The starting design is a 71-residue, four-helix minibinder against a HigA-family addiction module antidote protein from Pseudomonadota.

Target sequence: MSIPVEDLPLIDFSDIIDPTADRTPLIHPGEILQEDFLKPLGISQYALAKAIGVSPRRINEIVKGQRGMTTDTALRLAAFFGTDPQSWLNLQNHYDMEQARDVMADILARIPHYERLAA

Starting binder: SEERAEQVMILARILLRFFKRLGVKNAEEIIKLVEETEDDDEAWEILKELYEELEKKAGEDVSFLRNWLER

In silico complex, binder last:
Amino acid sequence: MSIPVEDLPLIDFSDIIDPTADRTPLIHPGEILQEDFLKPLGISQYALAKAIGVSPRRINEIVKGQRGMTTDTALRLAAFFGTDPQSWLNLQNHYDMEQARDVMADILARIPHYERLAA
Amino acid sequence: SEERAEQVMILARILLRFFKRLGVKNAEEIIKLVEETEDDDEAWEILKELYEELEKKAGEDVSFLRNWLER
């Protein structure tokens, strides 16, 4: 039996996001790999690296947030865990976008919009 | 099934992590409700419904997570 949609309205979604809450640090895909896959499943970084055919250093650097998740790595992880490789790539793209927005704010503000050049 | 239960657990943990980042009120209570649901298909539908409500409020800030909800 599915839970009726009526039970969901008992959770008030009208103010689900607290605008005064301090946001936590940005989440690297390597944190998801380590904390939500490897640790709960009892898989070491070394065992993963061996299973998917990459160096243990690559896995360690990804987990530490020192190396980005490439398409090659995303495909290997997806094959091993039975996940969609796009899911891994979306995590990396989101991380990269959020990281870059703060760093590049002044640079981007100076770039004119195409239509404004024609004016 | 055992595989489906693992998938629900992993997705719930991923969503909890991002819910906390967004300041979602009662994020842990919501995820606990999902984890306490005995039927894995029902738990999955709860997660999907919660994600869809959050997506309405947060838009592009959470759309990158949608592929995780695919079976």
């Amino acid at each position: 039996m599915s839970i009726p949609v009526e039970d969901l309205p008992l959770i008030d979604f009208s103010d689900i996001i607290d605008p005064t809450a301090d946001r936590t640090p940005l989440i690297h895909p390597g944190e998801i790999l380590q904390e939500d896959f490897l640790k709960p499943l009892g898989i070491s970084q070394y065992a993963l690296a061996k299973a998917i055919g990459v160096s243990p250093r690559r896995i360690n650097e990804i987990v530490k947030g020192q190396r980005g998740m490439t398409t090659d790595t995303a495909l290997r992880l997806a094959a091993f865990f039975g996940t969609d490789p796009q899911s891994w790539l979306n995590l990396q793209n989101h991380y990269d976008m959020e990281q870059a927005r703060d760093v590049m704010a002044d640079i981007l503000a100076r770039i004119p919009h195409y239509e404004r050049l024609a004016a | 099934s055992e595989e489906r239960a693992e998938q629900v657990m992993i997705l719930a943990r991923i969503l909890l992590r991002f819910f906390k980042r967004l300041g979602v009120k009662n994020a842990e209570e919501i995820i606990k409700l999902v984890e306490e649901t005995e039927d894995d298909d029902e738990a999955w539908e709860i997660l999907k419904e919660l994600y869809e409500e959050l997506e309405k409020k947060a838009g592009e800030d959470v759309s990158f997570l949608r592929n995780w909800l695919e079976r």

The binder's first helix lies along target I27, I32 and F37, with its R13 and R17 forming salt bridges to the acidic E31–D36 stretch. The following loop and the third helix meet the target's extended N-terminal segment, while the fourth helix rests near target S87, L91 and H94. All structures here are computed, and every verdict on binding comes from a predicted interface score, not an experiment. Each round mutates the reference, the best design so far.

## Round 1: position 18

F18→W scores above the start and becomes the reference. In the first helix, phenylalanine touched target I27, I32 and L91; tryptophan keeps only I27. Elsewhere, binder I30 reaches target I11 and binder F64 hydrogen-bonds to target N90, while other contacts lapse. The larger ring may reseat the binder, but its own contacts do not explain the gain.

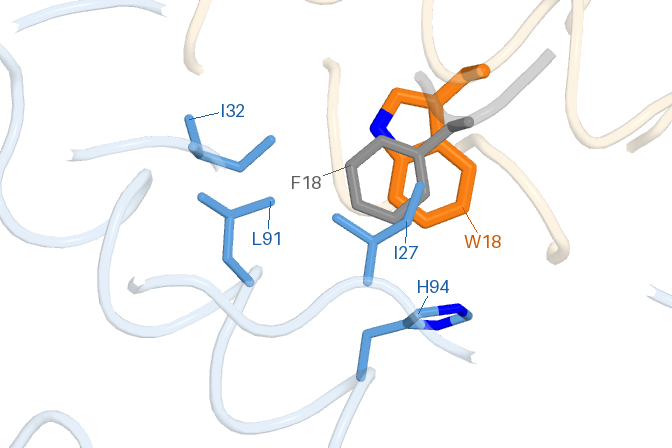
F18→W beside target I27, I32, L91 and H94, with the old side chain gray, the new one orange and target residues blue. Here and below, any dashes link polar atoms that lie close in one sampled model; some don't hold up in repeat predictions, and the text doesn't count them.

## Round 2: positions 46 and 67

I46→V with N67→T is favored by the calculation, and both carry forward. In the third helix, valine trades target I3 for V5 and L8. In the fourth, threonine gives up asparagine's hydrogen bond to target D84 and makes one to S87. A short hydroxyl side chain plausibly suits that serine, though either mutation could be responsible.

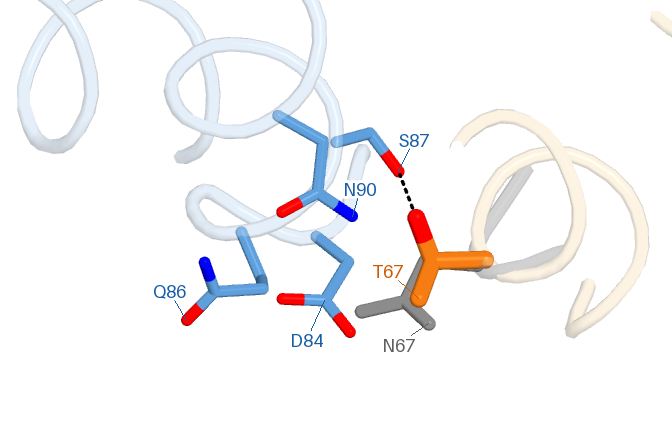
N67→T with target D84, Q86, S87 and N90.

## Round 3: positions 29, 53 and 68

E29→A, E53→K and W68→F together score below the reference and are dropped. Position 29 has no lasting contact either way, and position 53 stays against target F13 despite its reversed charge. Phenylalanine at 68 keeps target F37, S87 and L91 but loses T83 and W88. The smaller footprint or the altered charge might matter; this round cannot separate them.

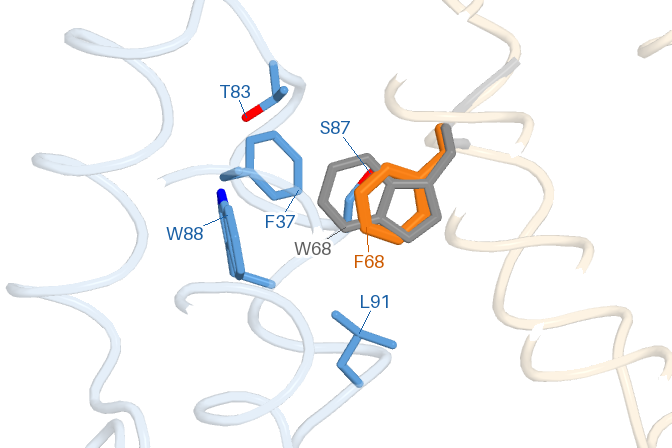
W68→F among target F37, T83, S87, W88 and L91.

## Round 4: positions 57, 64 and 68

The combination of K57→Y, F64→Y and W68→F is strongly disfavored by the calculation and set aside. Binder Y57 adds contacts with target S14 and I17, but the binder as a whole moves. Its Y64 leaves target N90 and H94 for I32, F37 and a hydrogen bond to D36, and its F68 retains only F37. The first helix loses target F37, P40 and L41, a displacement that probably outweighs the new contacts.

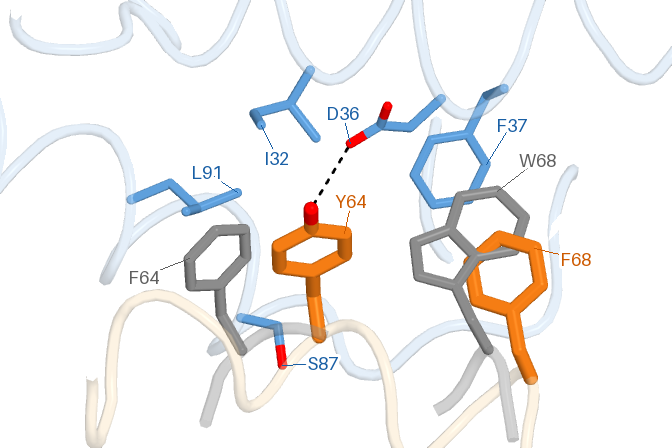
F64→Y and W68→F near target I32, D36, F37, S87 and L91, with the old binder laid onto the new pose.

## Round 5: positions 24 and 50

V24→A plus L50→F is predicted to impair binding greatly, so the reference stands. Alanine, in the loop, still touches target I16, and phenylalanine adds target I11 to F13. Farther off, binder R13 loses its hydrogen bond to the target E35 backbone, and binder M9 leaves target P40. Redistributing bulk around the target's N-terminal segment may unsettle the first helix.

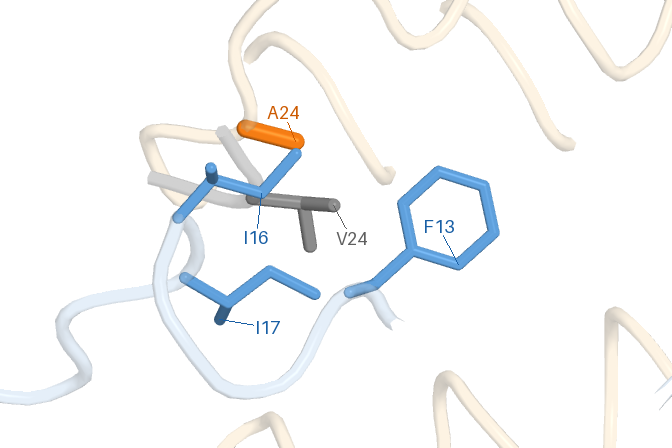
V24→A near target F13, I16 and I17.

## Round 6: positions 49 and 53

E49→R and E53→A score far below the reference and are discarded. Arginine reaches target L8, where glutamate only grazed P9, and alanine still meets target F13. The contacts do not explain so large a drop. One possibility is that losing acidic residues from the third helix upsets the binder's own charge balance.

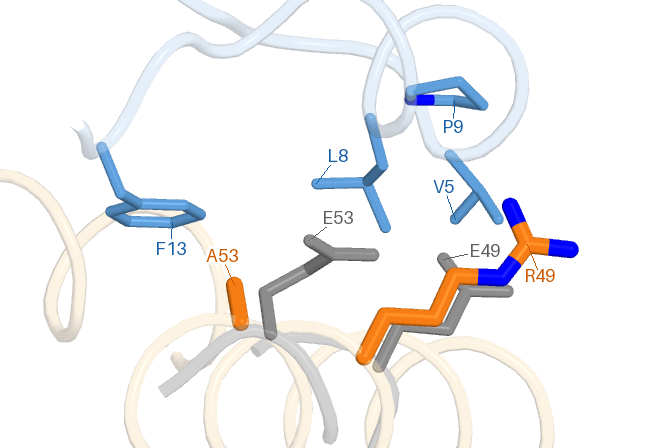
E49→R and E53→A facing target V5, L8, P9 and F13.

## Round 7: positions 54 and 61

The design with L54→F and D61→E is inferior by the score and is not kept. Phenylalanine reaches target F13 and I16, where leucine made no consistent contact, and position 61 stays at the fringe of target H94. An aromatic ring looks well matched to this hydrophobic patch, so the contacts leave the loss unexplained.

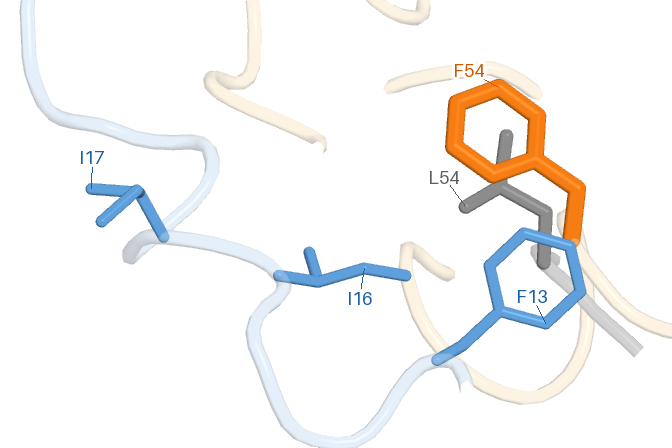
L54→F beside target F13, I16 and I17.

## Round 8: positions 24 and 49

V24→N with E49→V is heavily disfavored by the calculation, and neither is retained. Asparagine hydrogen-bonds to the backbone of target D15 and I16, and the new valine touches target L8 and F13. Yet binder M9 and R13 lose the same contacts as in round 5. Both rounds replace V24, suggesting that its branched hydrophobic side chain helps seat the binder, although neither isolates it.

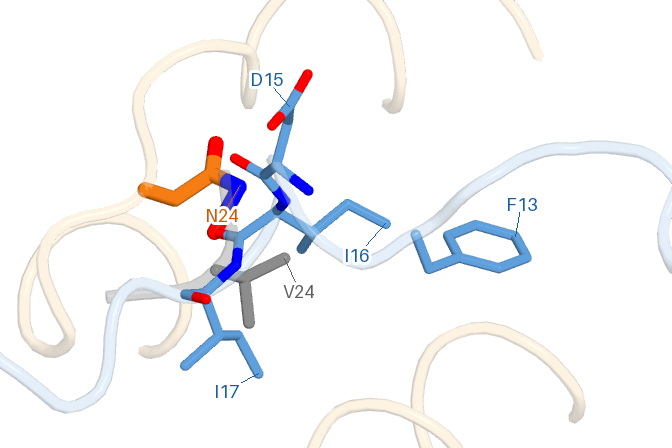
V24→N with target F13, D15, I16 and I17.

## Round 9: positions 22 and 49

L22→H and E49→D are predicted to impair binding, leaving the reference unchanged. At the end of the first helix, histidine skims target I17 and D18 just as leucine did, while the shorter aspartate loses a faint contact with target P9. So little changes at the interface that the cause may lie within the binder, where both new residues are poorer helix formers.

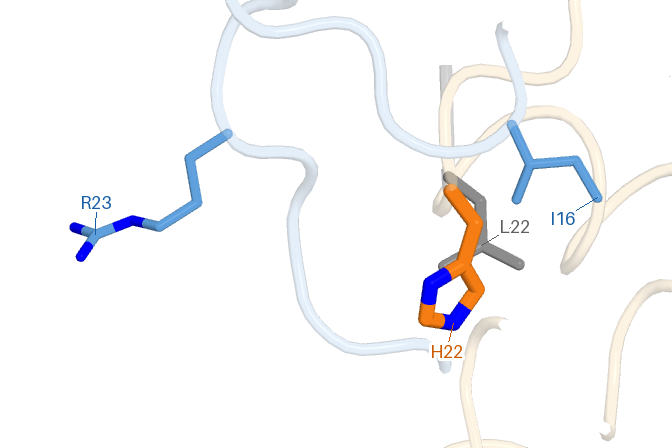
L22→H near target I16 and R23.

## Round 10: positions 6, 17 and 23

E6→S, R17→Y and G23→V score far below the reference and are abandoned. The model cannot place this binder reliably, so there are no new contacts to read. Previously, binder E6 lay against target L41, G23 brushed target I16, and R17 bridged target E31 and D36. Tyrosine cannot replace those salt bridges, making it a likely, though unproven, cause.

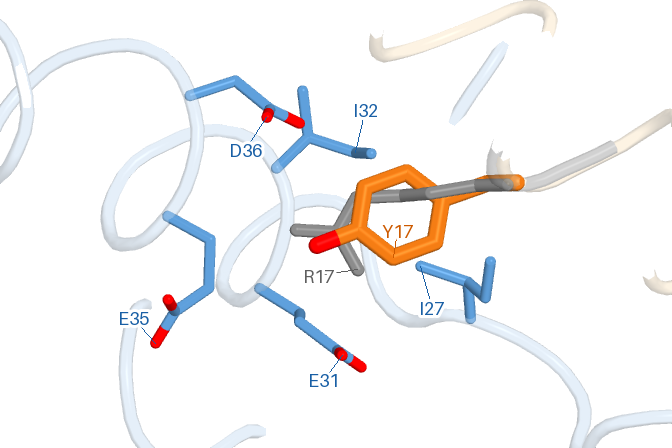
R17→Y with target I27, E31, I32, E35 and D36.

## Round 11: positions 21, 23 and 64

R21→Y, G23→R and F64→H are together superior by the score and form the new reference. Tyrosine gives up hydrogen bonds to the target backbone but lies along target P25, L26 and I27, and it removes a positive charge close to target R23. The binder's new R23 pairs backbone to backbone with target D18 and hydrogen-bonds to the backbone of target A21.

Histidine at 64 stays with target N90 and H94, polar neighbors that should suit it, while releasing L91. Binder W18 now reaches target H94, and the first helix adds contacts with target F37 and L41. The gain belongs to the set.

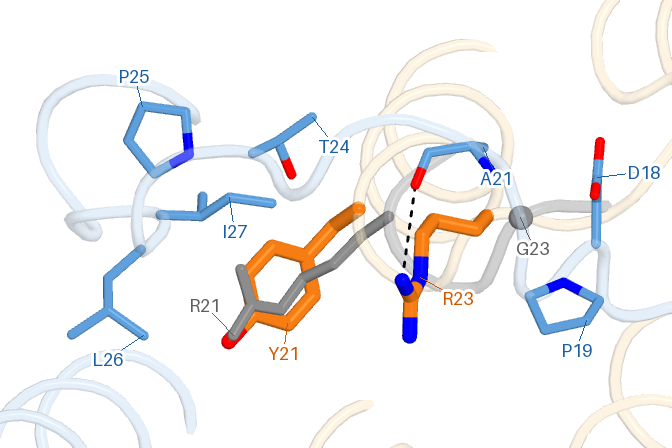
R21→Y and G23→R along target D18, P19, A21 and T24 to I27.

## Round 12: position 71

R71→Q scores about level with the reference, which stays in place. The terminal arginine only grazed target G82 and T83, and glutamine grazes G82 alone. A few contacts fade elsewhere, including that of binder T67 with target S87, but the charge at this tip appears dispensable.

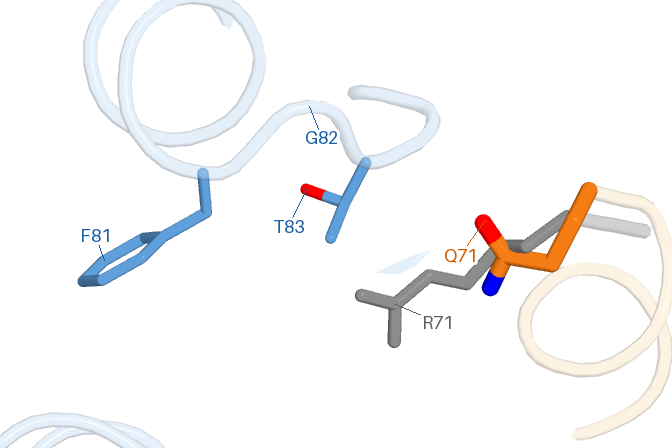
R71→Q near target F81, G82 and T83.

## Round 13: positions 9, 22, 29 and 71

M9→R, L22→I, E29→K and R71→L are disfavored by the calculation and go no further. Position 9 loses target P40 and position 29 loses target M1, while 22 and 71 remain peripheral. Binder R13 also loses its salt bridge to target D36 and its hydrogen bond to E35. An arginine one turn from R13 may disturb it, besides suiting the proline less well than methionine.

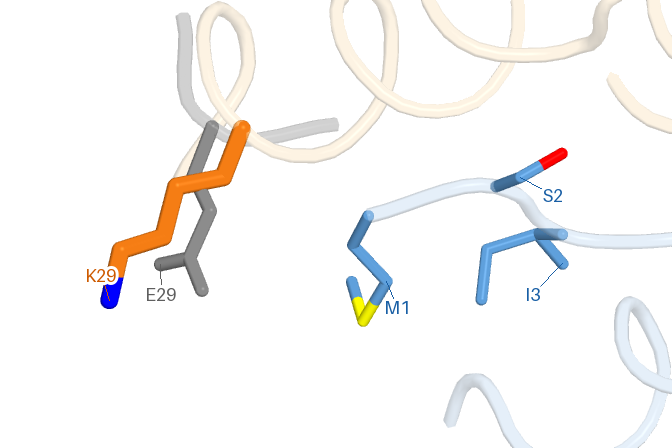
E29→K near target M1, S2 and I3.

## Round 14: positions 13 and 33

R13→K with L33→P is far inferior by the score and is rejected. Lysine keeps the charge but none of arginine's contacts with target E35, D36 and P40. Proline still touches target I3, though it is likely to distort the second helix. The binder settles differently, its W18 and H64 now hydrogen-bonding to target D36, and either mutation could have dislodged it.

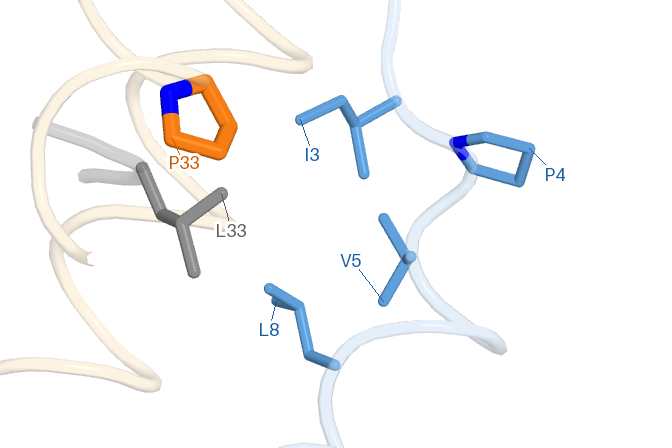
L33→P beside target I3, P4, V5 and L8.

## Round 15: positions 17, 18 and 53

R17→V, W18→A and E53→M are predicted to impair binding severely and are not adopted. Valine touches target I32 and D36 but cannot form salt bridges, and alanine falls short of target I27, L91 and H94. Binder K20 picks up target D36, and M53 adds target L8 and P9. These gains apparently cannot make up for stripping charge and bulk from the first helix.

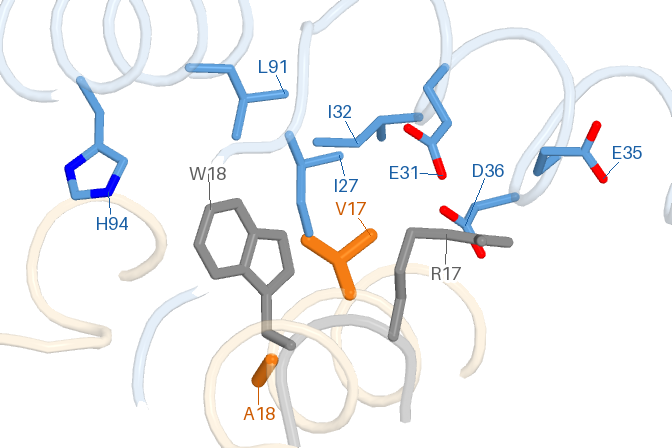
R17→V and W18→A facing target I27, E31, I32, E35, D36, L91 and H94.

## Round 16: positions 20, 22, 29 and 71

The set K20→R, L22→K, E29→N and R71→K scores far below the reference and is dropped. Positions 20 and 22 have little contact before or after. Binder N29 leaves target M1 to hydrogen-bond with the backbone of target L10, and binder K71 bonds to that of target G82. Meanwhile the binder shifts, and its first helix loses contacts with target E35, P40 and L41, probably a poor exchange.

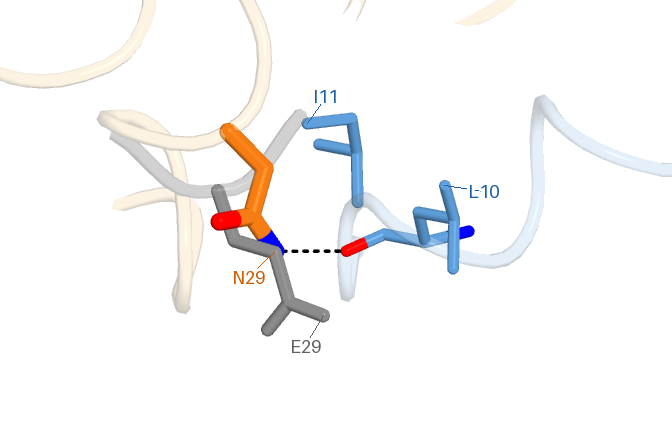
E29→N near target L10 and I11, with the old binder laid onto the new pose.

## Round 17: positions 33, 36, 68 and 71

L33→I, E36→D, W68→F and R71→Q are predicted to improve binding, and all four enter the reference. Isoleucine moves from target I3 to L8 and I11, a plausible hydrophobic fit, and binder K57 gains a hydrogen bond to the target F13 backbone. Binder D36 and Q71 make no persistent contact. F68 keeps target F37, S87 and L91 exactly as in round 3, so the smaller ring is acceptable in this setting. With R71→Q neutral earlier, L33→I is an attractive explanation, but it is not tested alone.

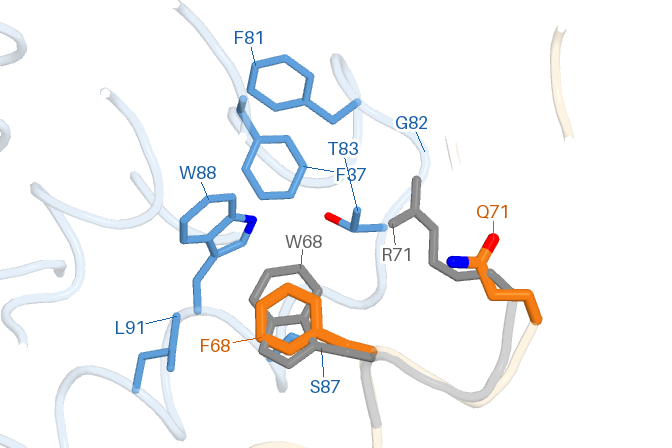
W68→F and R71→Q with target F37, F81, G82, T83, S87, W88 and L91.

## Round 18: positions 42 and 57

E42→N plus K57→L is inferior by the score, and the reference holds. Asparagine loses a light contact with the target's N-terminus. Leucine still covers target F13 and I16 but lacks the hydrogen bond to the F13 backbone, and binder E60 loses its salt bridge to target R23. Lysine may suit this spot because it offers both a hydrocarbon stem and a polar tip.

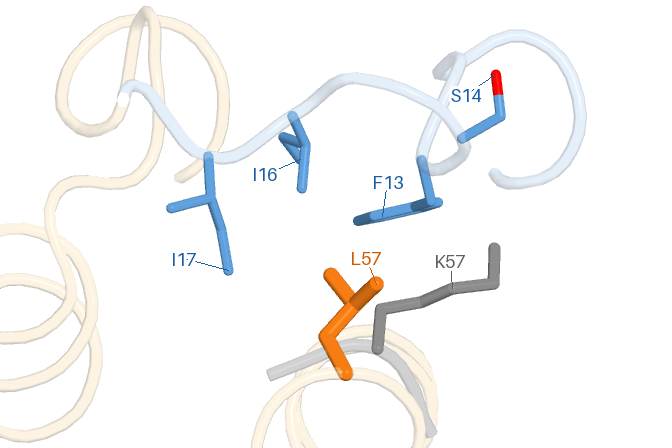
K57→L beside target F13, S14, I16 and I17.

## The resulting design

The best design comes from round 17 and scores far above the start, with a confidently predicted interface. It carries F18→W, R21→Y, G23→R, L33→I, E36→D, I46→V, F64→H, N67→T, W68→F and R71→Q.

Final binder: SEERAEQVMILARILLRWFKYLRVKNAEEIIKIVEDTEDDDEAWEVLKELYEELEKKAGEDVSHLRTFLEQ

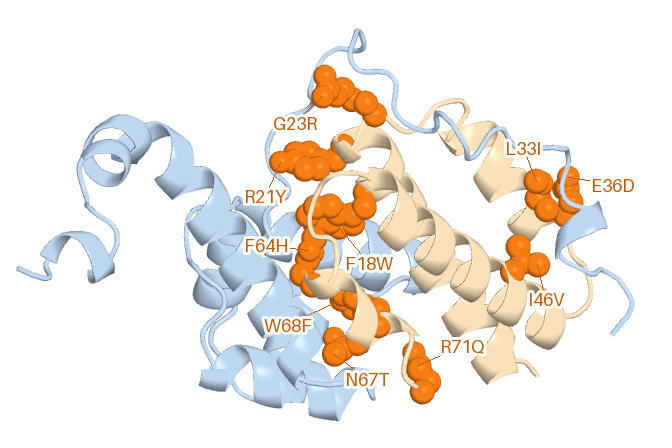
The final complex, with the target pale blue, the binder pale orange and the side chains that differ from the start as orange spheres.

The predictions favor a well-seated first helix. Its R13 and R17 answer target E31 and D36, and its hydrophobic M9, I10 and I14 cover target I32, F37, P40 and L41. Large aromatics at binder 18 and 21 fit around target I27, with tryptophan, the one gain shown by a lone mutation, also reaching target L91 and H94.

Along the target's N-terminal segment, the favored design pairs the backbones of its R23 and K25 with target D18 and I16. It sets branched hydrophobic residues at 24, 30 and 33 against target I16, I11 and L8, and lysine at 57 beside target F13. Its fourth helix offers polar H64 to target N90 and H94, a T67 hydroxyl to target S87, and an aromatic at 68 to target F37 and L91.

The calculations argue against replacing binder R13, R17 or V24, putting proline in the second helix, or changing binder E49 and E53, though all these changes came in combinations. Above all, they disfavor extra contacts at the edges when these cost the first helix its hold on target E35 to L41.